Edits to a minibinder against a cytoplasmic protein

The target, Cytoplasmic protein: MNNFLTKIIGDKKDWKAMEARANALPRDYRIVYGEMKSYMWRFTAGDGMDIVDVLRDVLALFEASAAEGKRVLEVTGDDVSAFCDERLKGTSSYMDKWRQSLNSTVASKLAQ

The starting binder: SEPERERAQIAFMQLEHDVRFMFVFHTDDPGDELVTPSDLRLAARMQERARERAGAIAAEPDPQAAKRELRDEFMRELEEHIAQ

Predicted complex (target, then binder):
């Protein structure tokens, strides 16, 4: 079994561990995390591993905030989509893919 | 040439990540969330096809569209595999 297949097995195990942590969150945090996951998933441009990294960071933030007794919307603000977008804007996958797509589209159209 | 090899390598790595992502999130999980040997054989075949196609995909006028087409083929094959 090569390194590629070993990575698939490890990634599956890591994802299961993240899902177990998310399921242990208080109810309101679970609802918001679930909807954030669905929202972020629709913005992948191919490589979704950067999105998994964002979710991992959000999960840790939610765990810490819940332990402090904070309400979930105190953490995210009322505009949950803005919270998601701000964290996505920091990833190279999100920004670099849109930048590369613009450049490729322009180059392709000018070549026509 | 070296620039063409670099573009093909990038396309291959992107396709590998797509296959990896599909198998993490779209295969049936056995009781302990591990992939089956049959799943891994399919993933290995997809990896090899991605390797074989990466150069042609990188050379397309719209490489991202060509990559999406192969990814969609892989996804249909995975869905058929899961339905078994």
């Amino acid at each position: 079994m090569n390194n590629f297949l070993t990575k698939i097995i490890g990634d599956k195990k890591d994802w299961k561990a993240m899902e177990a942590r998310a399921n242990a969150l208080p109810r309101d945090y679970r609802i918001v995390y679930g909807e954030m996951k669905s929202y972020m998933w629709r913005f992948t441009a191919g490589d979704g591993m950067d999105i998994v990294d964002v979710l991992r960071d959000v999960l840790a933030l939610f765990e810490a905030s819940a332990a402090e007794g904070k309400r979930v919307l105190e953490v995210t603000g009322d505009d949950v989509s803005a919270f998601c977008d701000e964290r996505l804007k920091g990833t190279s996958s999100y920004m670099d893919k849109w930048r590369q797509s613009l450049n490729s589209t322009v180059a392709s159209k000018l070549a026509q | 040439s070296e620039p063409e090899r670099e573009r093909a390598q990038i396309a291959f790595m992107q396709l590998e990540h797509d296959v990896r992502f599909m198998f993490v999130f779209h295969t049936d999980d056995p009781g302990d969330e591990l992939v089956t040997p049959s799943d891994l054989r399919l993933a290995a075949r997809m990896q090899e096809r991605a390797r074989e196609r990466a150069g042609a995909i990188a050379a397309e006028p719209d490489p991202q569209a060509a990559k999406r087409e192969l990814r969609d083929e892989f996804m249909r094959e995975l869905e058929e595999h899961i339905a078994q």

All structures here are computed, and each verdict on binding is a prediction drawn from them, not a measurement.

1. D29Q+E33Y versus the starting binder, our first baseline: a large predicted advantage to the baseline. Both edits remove acids from the loop after the binder's first helix, where D29 lies against target K12 and E33 has no steady partner. The candidate cannot be placed reliably on the target. Losing negative charge near a lysine is a plausible cause.

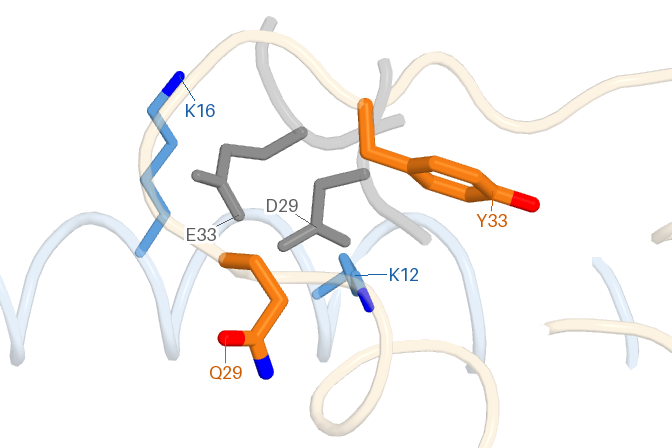
D29Q+E33Y overlaid on the baseline pose near target K12 and K16, with old side chains gray, new ones orange and target residues blue. Throughout, dashed lines are the polar contacts of just the one model drawn; the discussion ignores those that don't recur across predictions.

2. For T27Q+E33Q, the predicted effect on binding is unfavorable. Binder T27, in the same loop, holds target K12 through both backbone and side-chain hydrogen bonding. Glutamine can also form hydrogen bonds, but its longer reach may not suit this geometry. The candidate's pose is uncertain, and the lost charge at E33 may also contribute.

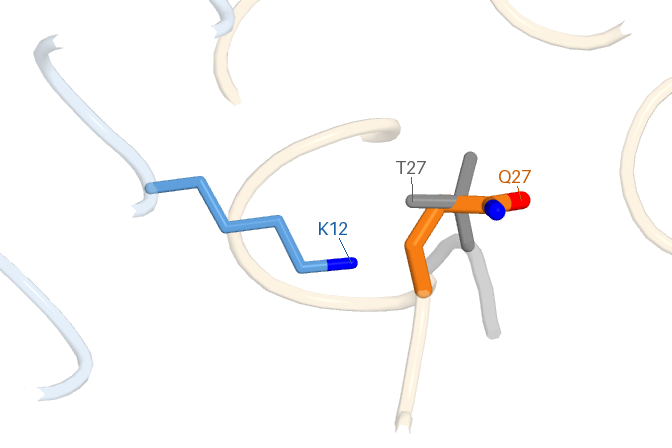
T27Q beside target K12.

3. The D32F+L34R+L40F+A44V variant is predicted to bind far more weakly than the baseline. In the binder's second helix, L40 rests on target M1, L5 and I9, and A44 on L5. In the loop, L34 grazes target I9 and D32 has no steady contact. No dependable pose emerges, but larger side chains could crowd this hydrophobic patch, and arginine would bring a charge to its edge.

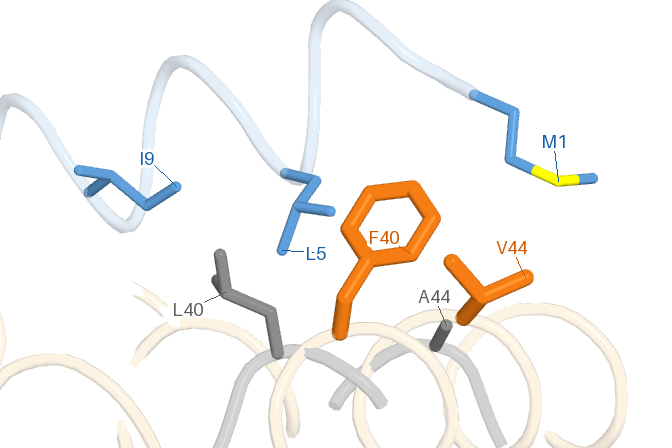
L40F+A44V with target M1, L5 and I9.

4. The modelled interaction between the target and the D18H+V19F+V24H+L34F variant suffers greatly. In the baseline, binder V19 meets target F4, while V24 fits among target D11, K12 and W15 and bonds to K12 through the backbone. Binder D18 and L34 make only glancing contacts. Rings may fit poorly in place of the two valines, though the model offers no trustworthy arrangement to check.

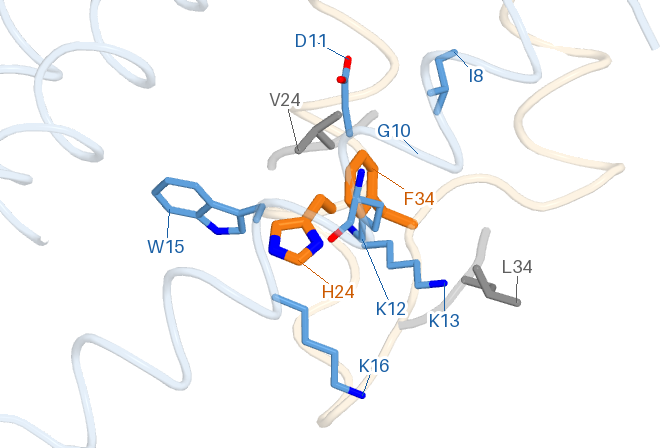
V24H+L34F overlaid on the baseline pose near target I8, D11, K12 and W15.

5. Under F21A+V35A, the interface is predicted to become much stronger, and both edits enter the baseline. In the binder's first helix, F21 lay against target W41 and G48, whereas A21 keeps only G48. Loop position 35 touches the target lightly before and after. Some backbone bonding to target K12 is lost, but binder I10 now reaches target K97 and W98, and M13 reaches K97. Removing the ring may let the helix settle closer along its length, although the two edits are not tested apart.

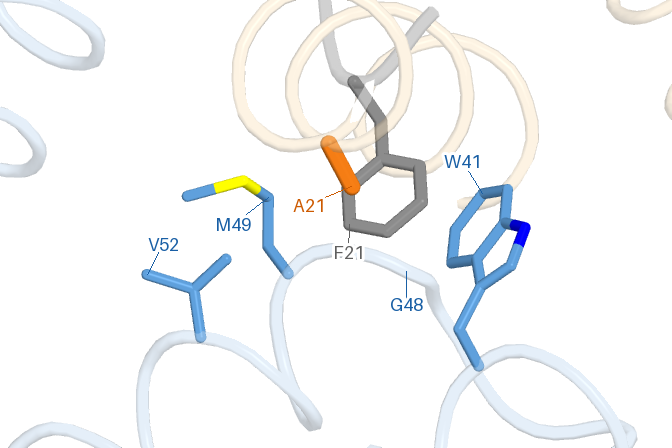
F21A with target W41, G48, M49 and V52.

6. F25T+L34Y+Q64L+R71L versus the new baseline: a large predicted advantage to the baseline. Binder F25 occupies a hydrophobic pocket formed by target W15, W41, I51, V52 and L55, which a small, polar threonine would probably underfill. The other edits alter binder L34 beside target K12 and K13, R71 against target W41, and the peripheral Q64. With no reliable pose, their shares remain unknown.

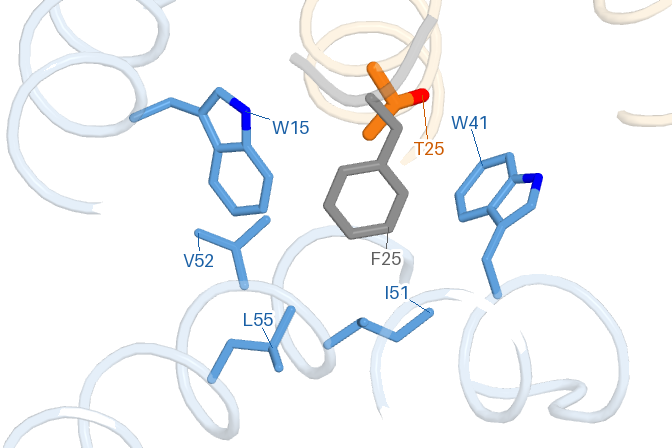
F25T overlaid on the baseline pose among target W15, W41, I51, V52 and L55.

7. For M13E+F25M+D28P+A35V, the predicted effect on binding is favorable, and all four edits are carried forward. Binder E13 turns a packing contact with target K97 into a salt bridge. M25 keeps target W15, W41, I51 and V52 while giving up L55, and its flexible chain may suit the pocket better than a rigid ring. The restored V35 rests on target K12, which P28 just brushes, and binder V24 and T27 regain their backbone bonds to that lysine. Proline may steady the loop, but no edit can take sole credit.

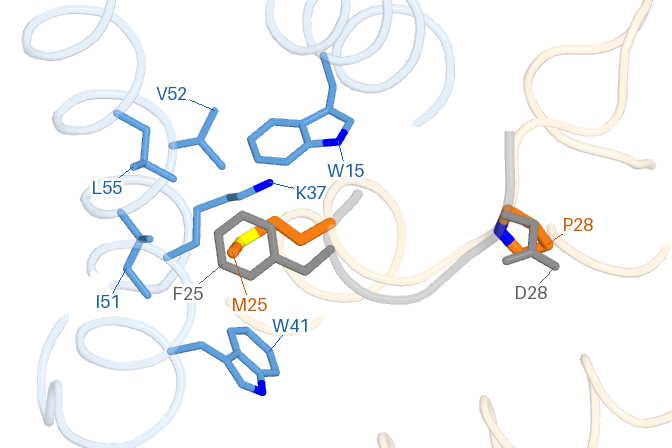
F25M+D28P with target W15, W41, I51 and V52.

8. The E16D+R20E+V24W+K67E variant is expected to be a far weaker binder than this baseline. Binder R20 forms a salt bridge with target D11 and lies along F4, K7, I8 and M49, so glutamate would set acid against acid. Tryptophan may overfill the site of binder V24. The contacts of binder E16 with target F4 and K67 with the target G46 backbone are also at risk, though the candidate's placement is unresolved.

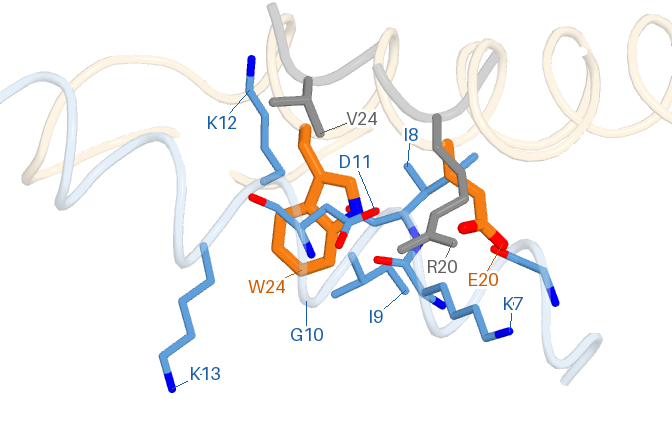
R20E+V24W overlaid on the baseline pose near target F4, K7, I8, D11 and K12.

9. The predicted interaction between the target and the M25F+A43F variant suffers badly. Binder F25 still meets target W15, W41 and V52, but not I51. In the second helix, F43 presses on target F4 and I8, which alanine only skimmed. Binder V19 loses target F4, and V24 loses its backbone bonds. Since an earlier baseline accommodates F25, the bulk at 43 may be wedging the partners apart, but this pair cannot establish that.

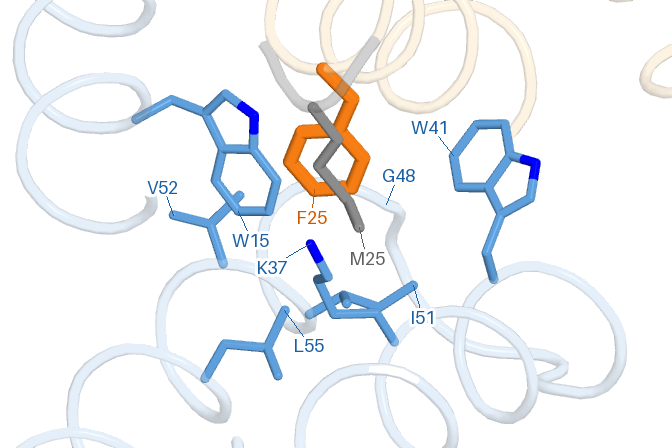
M25F among target W15, W41, I51 and V52.

10. Under H17G+R20I+V24L+Q47H, the interface is predicted to become neither stronger nor weaker, and the baseline stays. Binder G17 and H47 forfeit hydrogen bonds to target D47 and N2, respectively. I20 keeps arginine's packing partners, shedding both the salt bridge to target D11 and the like charge near K7. L24 retains the backbone bonds and adds packing against target K12 and M49. Added nonpolar contact and relieved repulsion may offset the polar losses.

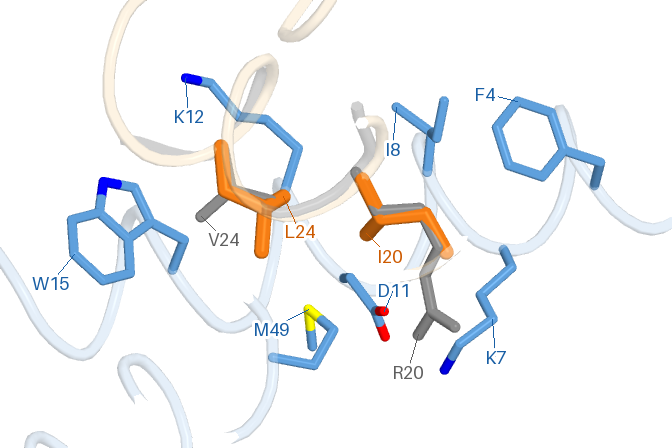
R20I+V24L with target F4, K7, D11, W15 and M49.

11. V24Y+T27Q+A43Q+Q47M versus the baseline: the prediction strongly favors the baseline. Binder V24 and T27 both hold target K12, while A43 and Q47 sit by target F4, with Q47 also bonding to N2. The candidate finds no convincing pose. Tyrosine, like histidine and tryptophan before it, may be the wrong shape for position 24, although each ring arrives with other edits.

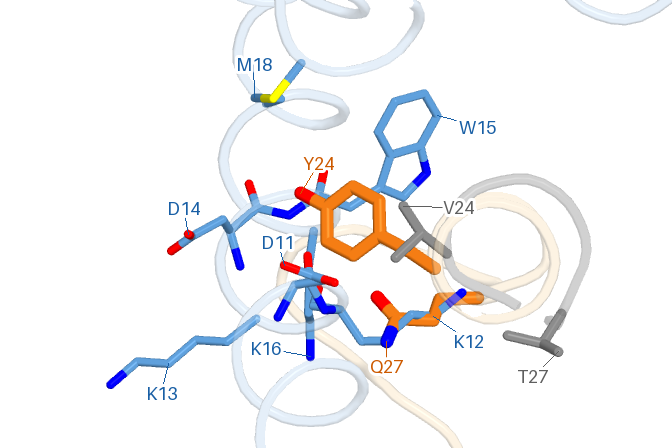
V24Y+T27Q overlaid on the baseline pose near target D11, K12, W15 and K16.

12. For D18L+V24T, the computed effect on binding is highly unfavorable. Binder L18 gains contact with target W41 but cannot make aspartate's hydrogen bond to the G48 backbone. T24, though close to valine in size, sits against target D11, K12 and W15 without the former backbone bonds. Binder H17 also loses its bond to target D47. Together these changes suggest a helix that has slipped from its polar anchors.

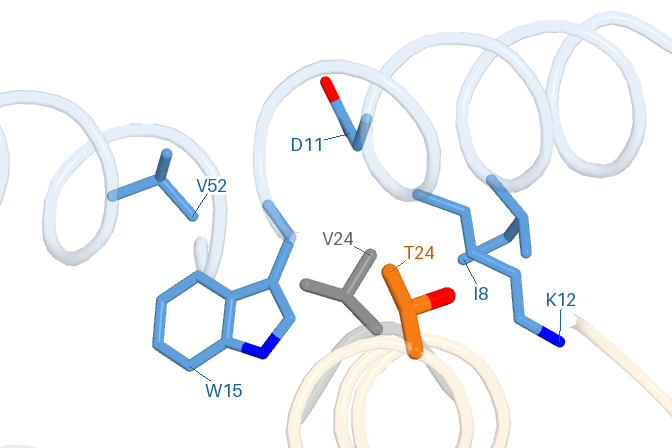
V24T with target I8, D11, K12, W15 and V52.

13. The E6K+M25S+L34K+L40R variant is modelled as a much weaker binder than the baseline. Its position on the target is uncertain, but serine would probably leave the pocket around target W15 and W41 largely empty. Binder R40 would put charge against target L5 and I9, and K34 would face target K12 and K13, a likely repulsion. E6K also reverses a charge beside target S101.

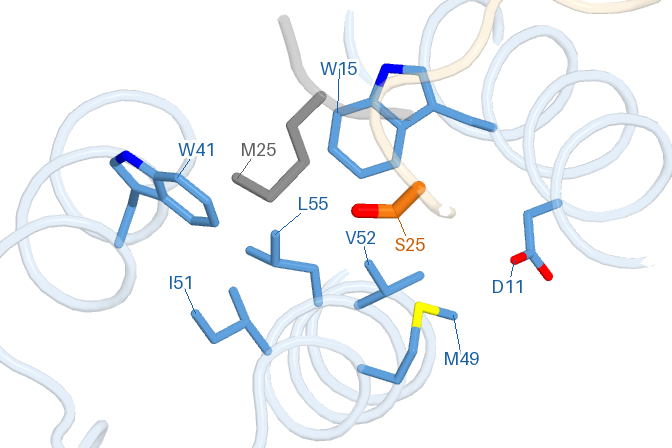
M25S overlaid on the baseline pose among target W15, W41, I51 and V52.

14. The interaction between the target and the Q14K+D18A+A44M+R71V variant is predicted to suffer. Binder K14 trades contact with target W98 for a salt bridge to D96. A18 and V71 lose hydrogen bonds to the backbones of target G48 and W41, while M44 stays on target L5. Binder R7 and I10 also leave target W98, so the new ion pair apparently cannot repay the wider losses.

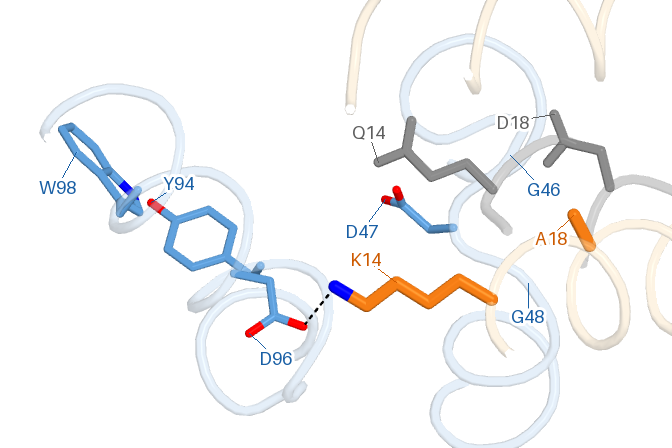
Q14K+D18A with target G46, G48, D96 and W98.

15. Under R7A+I10R+E13I+V35I, the interface is expected to remain about as strong, and the baseline is kept. The three edited helix positions lose their contacts with target K97, W98 and T105. In the loop, binder I35 moves from target K12 to I8, which binder F23 also picks up. Either this hydrophobic packing compensates, or the start of the helix matters less than its contacts suggest.

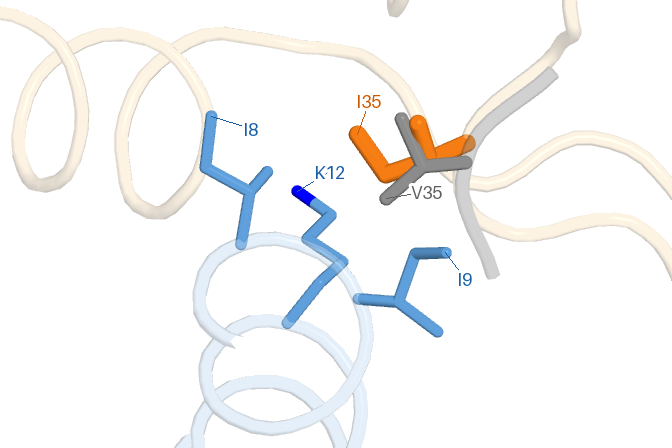
V35I with target I8, I9 and K12.

16. Q14V+R20K+A43E+Q64V versus the baseline: a wide predicted margin for the baseline. Binder K20 preserves the salt bridge to target D11 but no longer lies along F4, K7 and I8. V14 leaves target W98 for Y94, and V64 settles on target A45. E43 brings an acid against target F4, which binder E16 and V19 both lose. Disturbed packing around that phenylalanine may explain much of the decline.

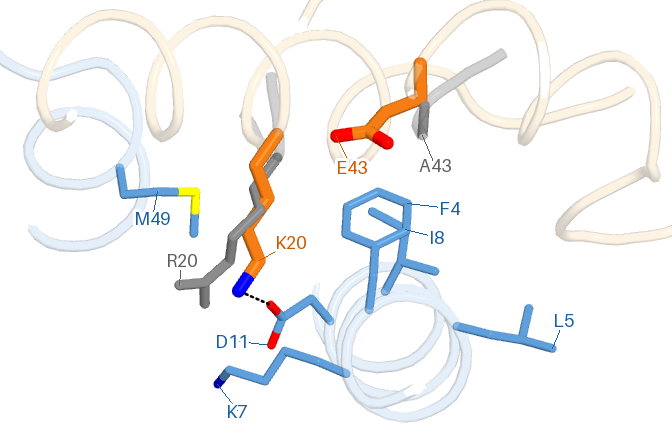
R20K+A43E with target F4, K7, I8, D11 and M49.

17. For E16F+A21L, the predicted effect on binding is strongly unfavorable. Binder position 16 contacts target F4 with either side chain. L21 reaches target W41 and I51 instead of G48, while binder H17 shifts off target D47 and D18 loses its bond to target G48. As with the original phenylalanine, bulk at 21 may keep the helix from seating on this target loop, though F16 could share the blame.

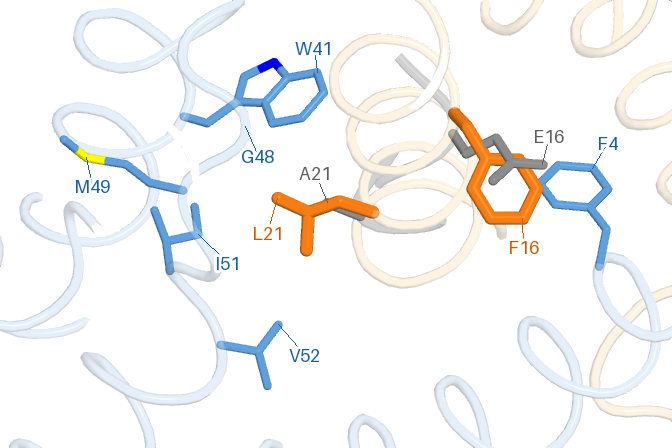
E16F+A21L with target F4, W41, G48 and I51.

18. The Q14I+D18N+L34V+L40I variant is predicted to bind far more weakly than the baseline. Binder N18, V34 and I40 all keep their predecessors' partners. The clearest change is at I14, which abandons hydrogen bonding and packing with target W98 for contact with Y94. That echoes the other edits at 14, but the contacts do not readily explain so large a loss.

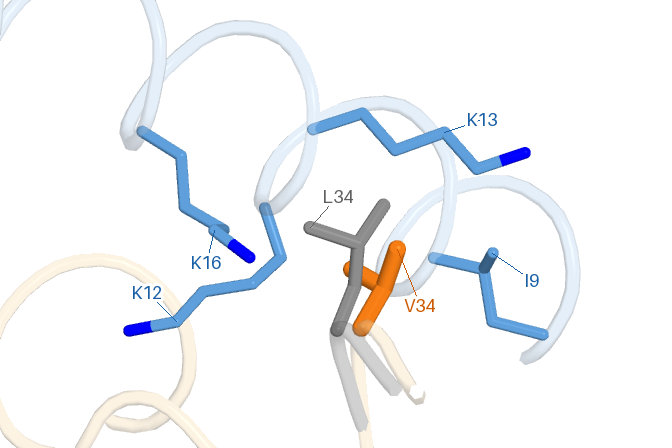
L34V with target I9, K12, K13 and K16.

The best design overall is candidate 7, which differs from the start by M13E+F21A+F25M+D28P and is predicted to bind far better.

Its sequence: SEPERERAQIAFEQLEHDVRAMFVMHTPDPGDELVTPSDLRLAARMQERARERAGAIAAEPDPQAAKRELRDEFMRELEEHIAQ

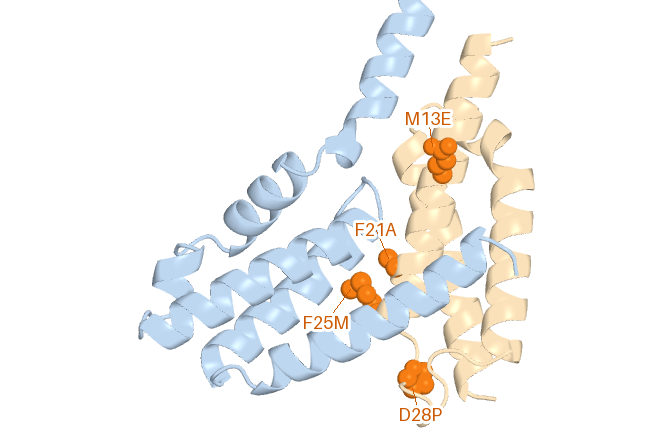
The final complex, with the target pale blue, the binder pale orange and side chains that differ from the start as orange spheres.

The predictions favor a binder whose first helix carries the interface, with a small residue at 21 against target G48 and a sizeable hydrophobic one at 25, methionine in the best design, in the pocket at target W15 and W41. At binder position 24 they favor valine and appear to tolerate leucine. Position 20 seems to need packing along target F4, K7 and I8 more than a salt bridge to D11.

Around this core, the favored designs keep hydrogen bonds from binder Q14 to target W98, D18 to target G48, T27 to target K12 and R71 to target W41. They also retain binder L40 and small residues at 43 and 44 by the hydrophobic start of the target. Binder positions 7, 10 and 13 look more forgiving.

The predictions discourage bulk at binder positions 21 and 43, rings or polar groups at 24, small polar residues at 25, and added positive charge beside target K12 and K13. Because every candidate combines edits, each of these preferences is an inference.